The target is a bacterial RNA polymerase sigma-70 factor of the ECF subfamily, possibly just one domain of it.

Target sequence: MSSGGVLEIGQEEAAADAPESRRQDAALLARLRRGEPDAFELLVRTHQDRLYDFCVRMVGDREEAHDLVQEIFVSVHQNVRRFREDSKLSTWLFRITRNHCINRLKYLKRRGRGRSEVFDEAAALLSEGGGTAPGPDAALESARERARVQWAISQLEPDARMLVALRDIEGLSYDEIIDITELPEGTVKSRLHRAREKLADLLGRLEP

Starting nanobody, numbered sequentially along the chain like the target: EVQLVESGGGLVQAGGSLRLSCVASGIRVRYHLLAWYRQPPGNERDWVATIYAPIQMYADSVKGRFTVSRDNAKNTLYLQMNSLEPEDTATYYCWDLRNEIWGQGTLVTVSS

Backbone model:
Amino acid sequence: MSSGGVLEIGQEEAAADAPESRRQDAALLARLRRGEPDAFELLVRTHQDRLYDFCVRMVGDREEAHDLVQEIFVSVHQNVRRFREDSKLSTWLFRITRNHCINRLKYLKRRGRGRSEVFDEAAALLSEGGGTAPGPDAALESARERARVQWAISQLEPDARMLVALRDIEGLSYDEIIDITELPEGTVKSRLHRAREKLADLLGRLEP
Amino acid sequence: EVQLVESGGGLVQAGGSLRLSCVASGIRVRYHLLAWYRQPPGNERDWVATIYAPIQMYADSVKGRFTVSRDNAKNTLYLQMNSLEPEDTATYYCWDLRNEIWGQGTLVTVSS
């Protein structure tokens, strides 16, 4: 999905999508480096909900996700002077997010916390609907479908889960993911392929 | 429902101190970017201080005199105001960035 406005940069024709976003990022970064309070507020306002949702998908716990989002923005505040303008602000933000999520997952695993409220809720919903005909309520059917996907994602190793979240949920390009993860392109593609195959297997097991 | 309720305002002599409180419901102050603003009589609302996690930021006019803090257990944001000057006279509001919600305000009057 690297074909967005970046690939179609005719500044004269359709430039408003990608070049404008990069210019806005550069302006925001400069204000952040100067310590402007309203720049930090804008950063938080713009990104907090997206990062929260990402963190919930990664760690499966709303309290942990809240802590993570806060840690991420604190890390941005503390390190913005060291950010090199070679990449987009969003890519840098997800790099920080990835690092915090992965470290949190390792920490939680070492403490024996193998399950979480969100993953447990998904598992419970799946148990509730197992082996029966579809319910009459379309909303309940949609909830079971989302639970099925969330459960399958929770079964992936953290690195694979991260790649699926970045590519298939957040829609980042391969170039952006390579930048965020610092993995070779071939590694990203092969791990994503295997993660998707495992997801297909897992979702197949949940079929009645 | 999100609500912010300020208190602690009143009349104080120049050089004195006040502590304002902002009790929140419907959000947890631990996770929110919260700010204090003030509106002097007949003027626009001015930013005073912001707190987010361990990050605290202050307007130049209040640096060294005011301290923003929070108590997560009480779900309360504070503004400690020391060395008050008549120019600090204003209605003080707390603000939650995520919900874009203001409190009702608490009046601080600093007499010379």

Every structure and outcome here is a computed prediction, and binding was never measured.

## Trial 1

Q: In the nanobody's CDR2, I55 packs against target residues F40, V74 and H77. What does the swap I55S do?

A: It underperforms the starting design in silico by a wide margin, and no reliable binding pose emerges. Small, polar serine probably cannot cover this largely hydrophobic patch. The starting design remains the parent, the best design so far, on which each trial builds.

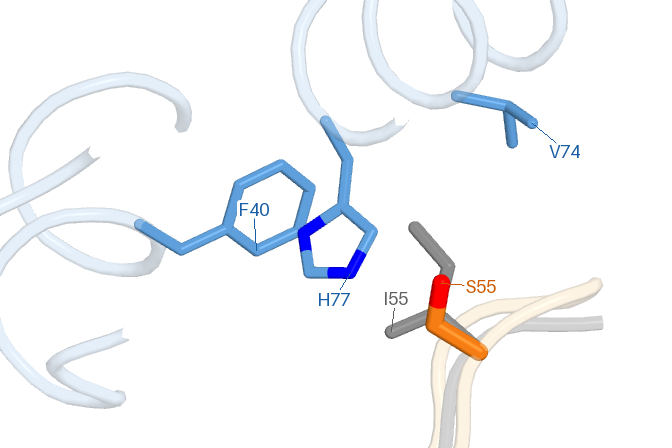
I55S laid onto the parent's pose beside target F40, V74 and H77, with the old side chain in gray, the new one in orange and target residues in blue. In every panel, a dashed line is a polar contact in that particular model; some don't hold up in repeat predictions, and the text doesn't count them.

## Trial 2

Q: Also in CDR2, Y52 rests against the target's F40, Q70 and F73. How does Y52F fare?

A: The variant badly underperforms in silico, and its position on the target becomes uncertain. Only a hydroxyl is removed, and the parent's contacts show no hydrogen bond for it, so they do not explain the loss.

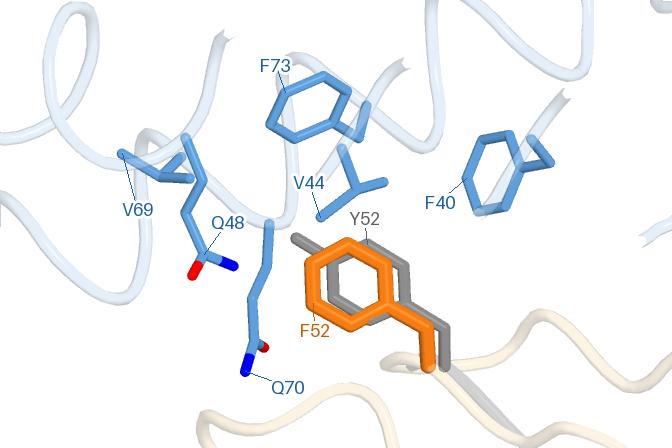
Y52F among target residues including F40, Q70 and F73.

## Trial 3

Q: The binder's R98, in CDR3, lies against target Q48. What follows from R98M?

A: It falls far short of the parent in silico, with no dependable pose. Methionine keeps a long, flexible chain but has no charge. The target's Q48 is followed by the acidic D49, so this polar stretch may favor arginine's charged tip.

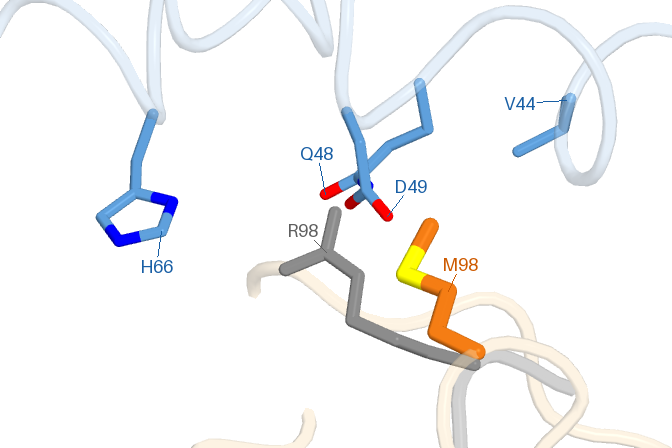
R98M with target V44, Q48, D49 and H66.

## Trial 4

Q: L33 in CDR1 contacts the target's F40, E41 and V44. What happens with L33N?

A: In silico it underperforms severely, and the complex cannot be modelled with confidence. Asparagine is close to leucine in size, but its polar amide is likely a poor partner for the nonpolar F40 and V44.

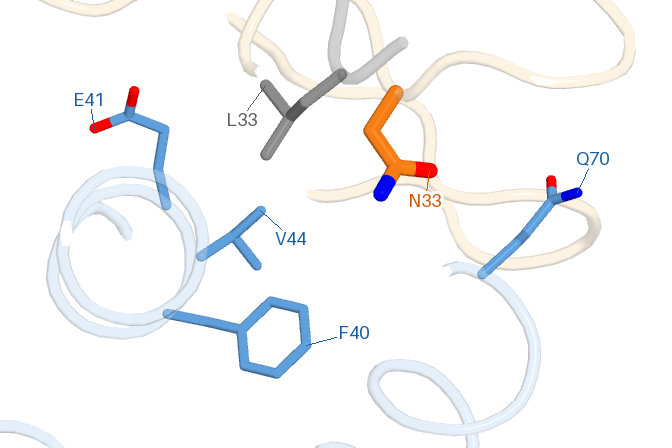
L33N near target F40, E41 and V44.

## Trial 5

Q: The binder's Y31, in CDR1, hydrogen-bonds to target E63 and D67 and packs against H66 and D67, while its Y52 meets target F40, Q70 and F73. How do Y31L and Y52W fare together?

A: The pair heavily underperforms in silico and yields no trustworthy pose. Leucine gives up a ring and a hydrogen-bond donor, while tryptophan adds bulk. Either could be responsible, and this trial cannot separate them.

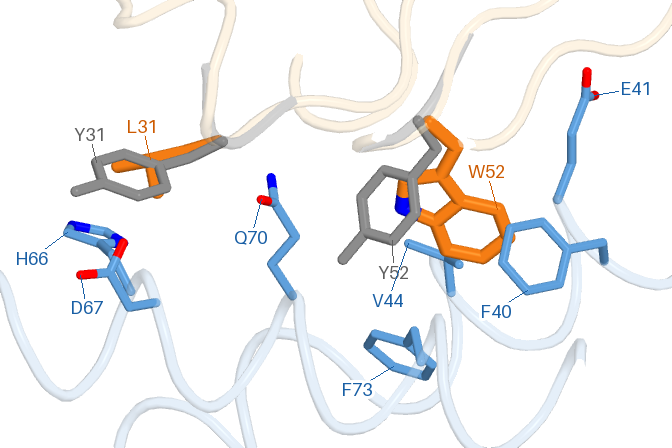
Y31L and Y52W laid onto the parent's pose, with target residues including F40, H66, D67, Q70 and F73.

## Trial 6

Q: What does Y31T do alone, replacing the tyrosine that reaches the target's E63, H66 and D67?

A: This variant also underperforms by a large margin in silico, with no convincing placement. Threonine has a hydroxyl, but it is probably too short to reach the acidic residues, and it has no ring to lay against H66.

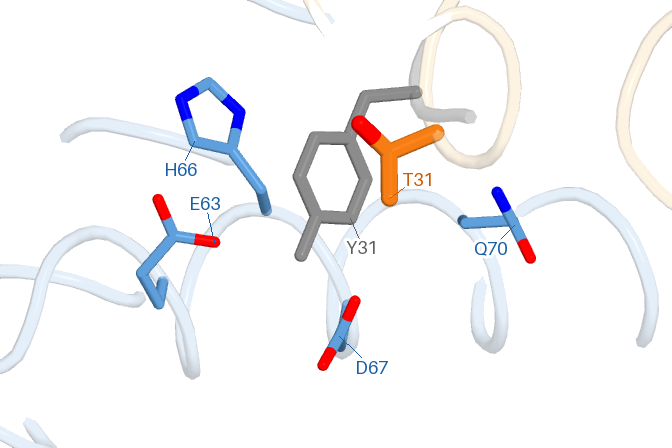
Y31T with target E63, H66, D67 and Q70.

## Trial 7

Q: The binder's I55 still sits against target F40, V74 and H77. How does I55Y compare?

A: It greatly underperforms the parent in silico, and the pose is again unreliable. With serine and tyrosine both faring poorly, the patch seems to favor a medium-sized nonpolar side chain. A long, rigid ring may crowd it.

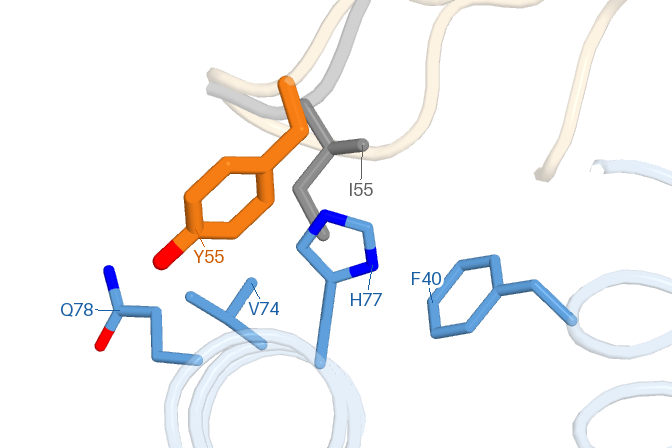
I55Y laid onto the parent's pose, with target F40, V74, H77 and Q78.

## Trial 8

Q: What does Y52W do on its own, at the position touching target F40, Q70 and F73?

A: The variant underperforms sharply in silico and has no well-defined pose. This swap is therefore enough to produce a loss like that in trial 5, which leaves the effect of Y31L unknown. The larger ring may not fit, though size cannot explain the result with phenylalanine.

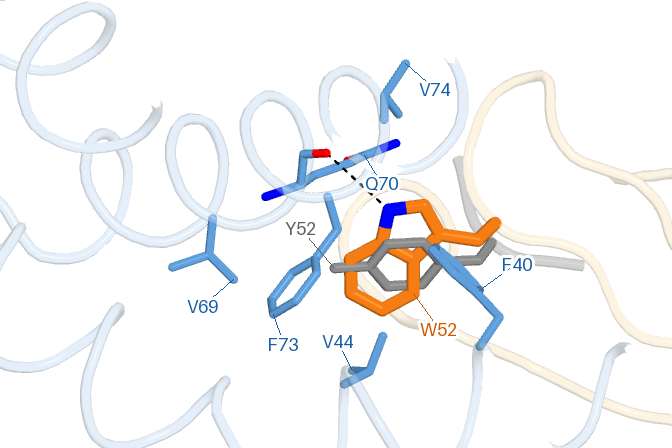
Y52W among target residues including F40, Q70, F73 and V74.

## Trial 9

Q: The binder's Y31 engages target E63, H66 and D67, and its E100, in CDR3, only grazes target R45. What comes of Y31K with E100R?

A: Together they markedly underperform in silico, leaving the binding mode uncertain. Lysine might complement the acidic residues, but it lacks tyrosine's flat packing surface, and the new arginine could be repelled by R45. Neither swap can be singled out.

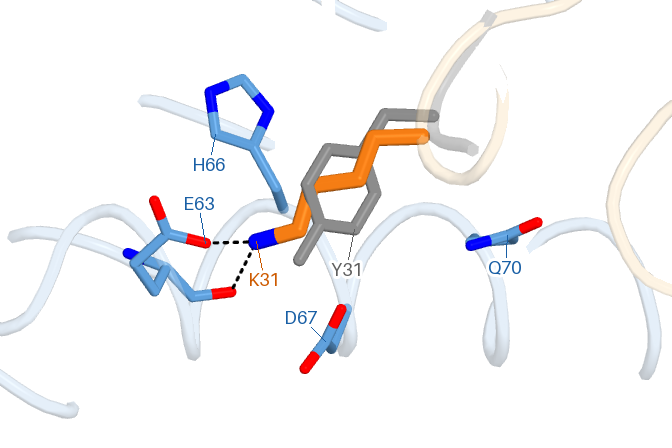
Y31K with target E63, H66, D67 and Q70.

## Trial 10

Q: In CDR3, R98 leans on target Q48 and E100 brushes target R45. How does R98H with E100D perform?

A: In silico, this combination lands far below the parent, without a credible pose. Both side chains get shorter, and histidine is mostly uncharged at neutral pH. The result fits the preference for arginine suggested by R98M, but E100D may also contribute.

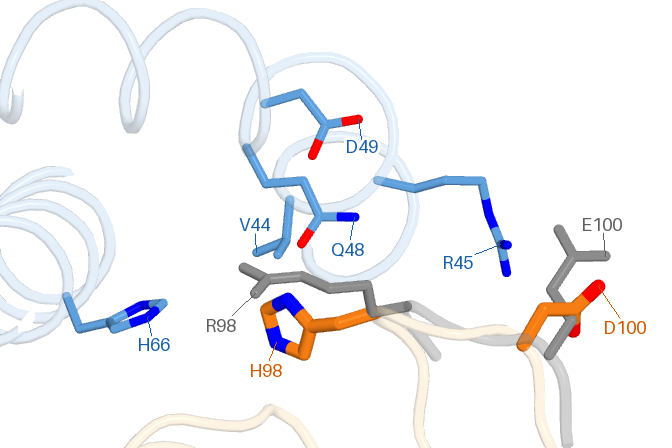
R98H and E100D with target V44, R45, Q48, D49 and H66.

## Trial 11

Q: The binder's Y31 packs against target H66 and D67 and hydrogen-bonds to E63 and D67. What is the effect of Y31F?

A: It underperforms in silico, though less severely than Y31T. F31 packs against target E63 and H66, but the hydrogen bonds are gone. The ring appears to help hold the pose, while a donor for the acidic residues seems to add further support.

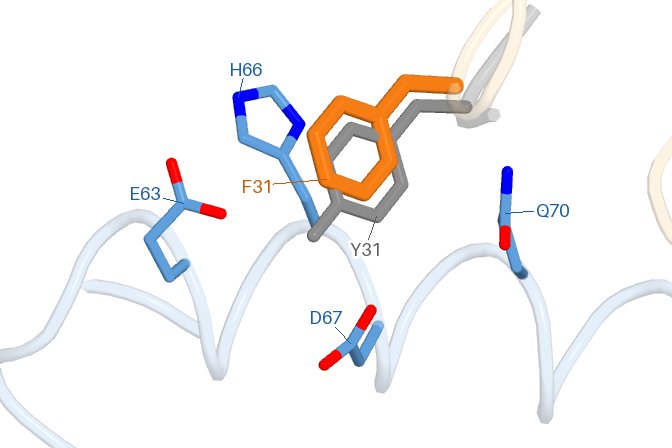
Y31F beside target E63, H66, D67 and Q70.

## Trial 12

Q: R28 in CDR1 forms a salt bridge with the target's E63. Where does R28H leave the design?

A: The swap underperforms the parent in silico. H28 makes no lasting contact with the target, probably because histidine lacks both the reach and the dependable positive charge needed to pair with E63.

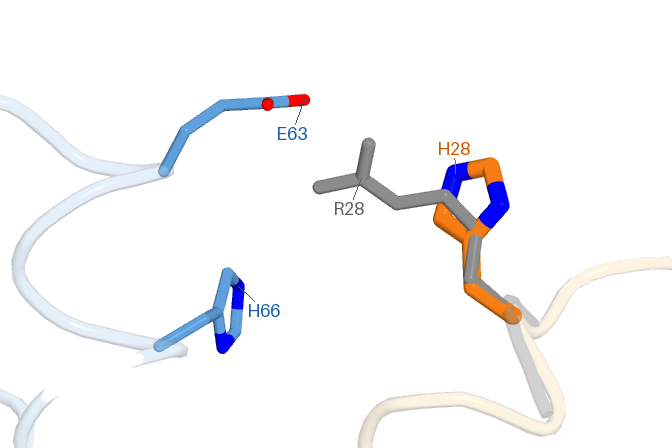
R28H with target E63 and H66.

## Trial 13

Q: The binder's L33 spans target F40, E41 and V44. How does L33V fare?

A: It underperforms in silico, although not as badly as L33N. V33 still touches target V44 but loses F40 and E41. Staying nonpolar seems to preserve the pose, while leucine's extra length is likely needed to cover the patch.

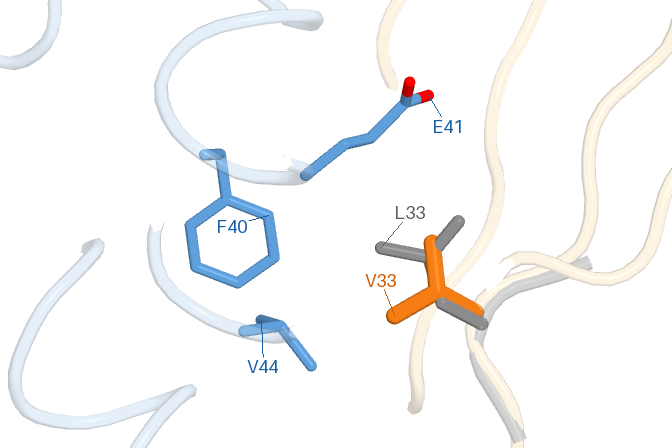
L33V facing target F40, E41 and V44.

## Trial 14

Q: The binder's E100 makes only glancing contact with target R45. What does E100Q do?

A: This variant outperforms the parent in silico and takes its place. Q100 hydrogen-bonds to R45 and packs against it. Removing a negative charge near an arginine might seem costly, but the glutamate was not forming a salt bridge. A neutral amide may settle more easily against a helix that also carries the acidic E41 and D49.

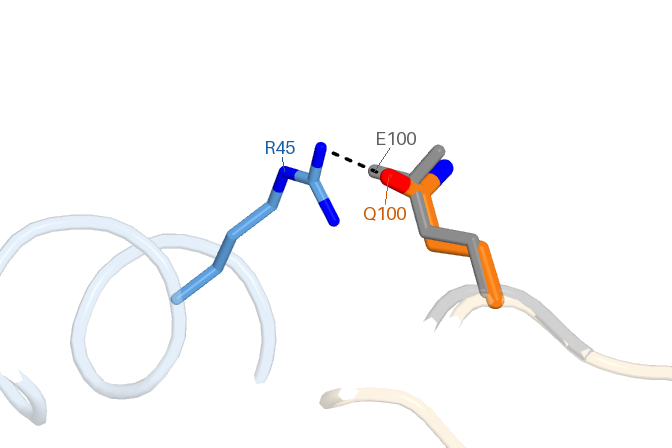
E100Q beside target R45.

## Trial 15

Q: In the parent, now carrying E100Q, Y31 engages target E63, H66 and D67, and T50 in CDR2 hydrogen-bonds to target E41. What results from Y31W with T50S?

A: The pair outperforms in silico, and both swaps are carried forward. W31 packs against target E63 and H66 and hydrogen-bonds to D67, though no longer to E63. S50 keeps the bond to target E41, and the binder's framework residue W47 gains one to E41 too.

Like tyrosine, tryptophan combines a ring with a donor, which fits the earlier results at position 31. Serine's smaller size might also let W47 approach E41. Neither swap is tested alone, so the credit cannot be assigned.

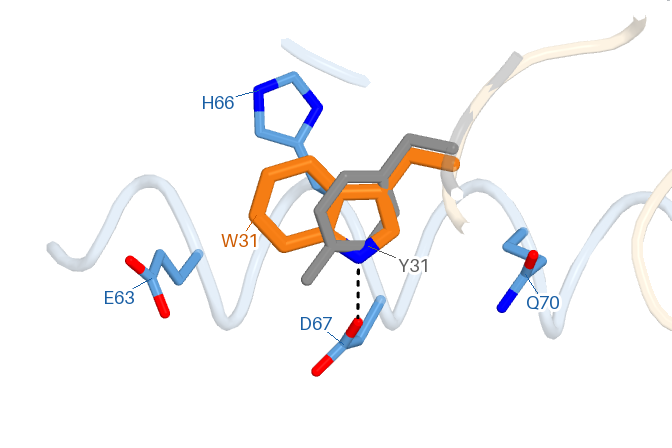
Y31W with target E63, H66, D67 and Q70.

## Trial 16

Q: In this parent, L33 still packs against target F40, E41 and V44. What does L33R bring?

A: It drastically underperforms in silico, and no reliable pose is found. Arginine could in principle pair with E41, but it probably forces a bulky charged group against F40 and V44. As with asparagine and valine, the result points to leucine's combination of size and hydrophobicity.

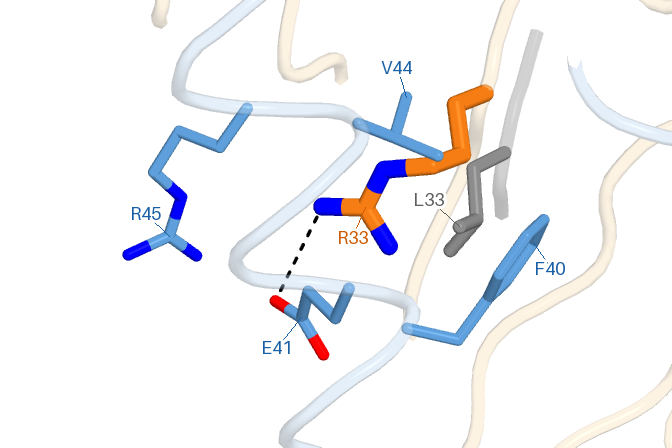
L33R near target F40, E41, V44 and R45.

## Trial 17

Q: The binder's Y52 continues to touch target F40, Q70 and F73. How does Y52F fare in the parent carrying Y31W, T50S and E100Q?

A: Once again it underperforms by a wide margin in silico. This time there is a pose, in which F52 keeps the same partners and adds target V44. The contacts do not explain the drop, but the same result in two backgrounds suggests that the hydroxyl matters.

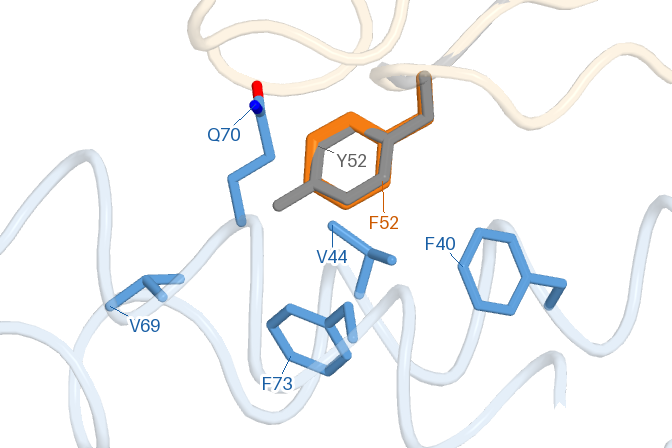
Y52F with target F40, V44, V69, Q70 and F73.

## Trial 18

Q: L97 in CDR3 packs against the target's V44 and R45 in the current parent. What is the outcome of L97S?

A: The variant outperforms in silico and becomes the parent. S97 leaves V44 and R45, instead packing against target E41 and hydrogen-bonding to it, while the binder's W47 and S50 lose their bonds to E41. Elsewhere, binder Y52 gains contact with target V44, binder W31 packs against target Q70, and the backbone hydrogen bond between binder R30 and Q70 returns. A small polar residue may suit E41 while letting the neighboring loops settle closer.

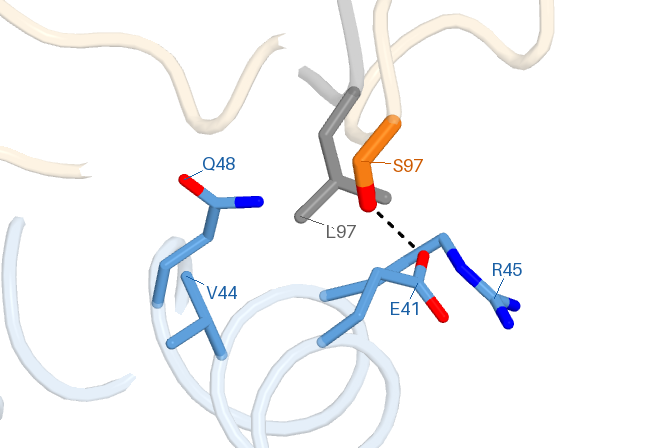
L97S with target E41, V44, R45 and Q48.

## The resulting design

The best design overall carries Y31W, T50S, L97S and E100Q. It far outperforms the starting nanobody in silico, and its interface is predicted with confidence.

Final sequence: EVQLVESGGGLVQAGGSLRLSCVASGIRVRWHLLAWYRQPPGNERDWVASIYAPIQMYADSVKGRFTVSRDNAKNTLYLQMNSLEPEDTATYYCWDSRNQIWGQGTLVTVSS

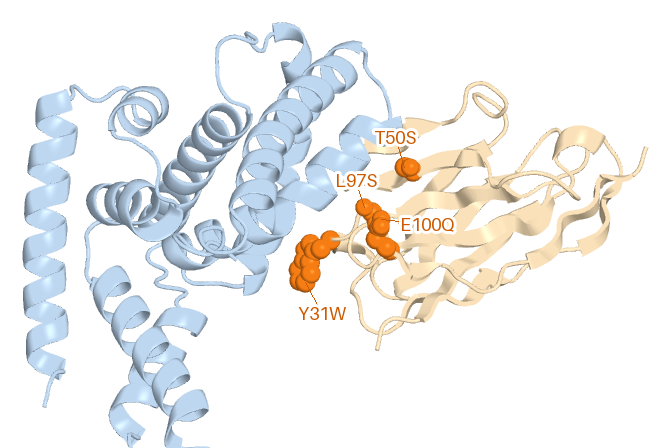
The whole final complex, with the target in pale blue, the binder in pale orange and the side chains that differ from the start as orange spheres.

## What this target wants

The predictions favor a closely fitted hydrophobic center on the target's helices. Binder L33 covers target F40 and V44, binder I55 covers target F40, V74 and H77, and binder Y52 lies against target F40, V44, Q70 and F73. Binder W47, A53, P54 and M57 add packing but were never varied.

At the target's acidic E63 and D67, the favored design offers salt bridges from R28 and the untested R30. Position 31 appears to need an aromatic ring with a hydrogen-bond donor, either tyrosine or tryptophan.

In CDR3, the predictions favor serine at 97 facing target E41, glutamine at 100 against target R45, and arginine at 98, which packs against target Q48 and forms a salt bridge with D49 in the final model. Serine at 50 is compatible, though its own contribution is unknown.

The predictions argue against polar or shorter residues at binder position 33, serine or tyrosine at 55, and giving up the arginine at 28 or 98. They also disfavor losing the ring or the donor at 31, and replacing Y52 even with another aromatic residue.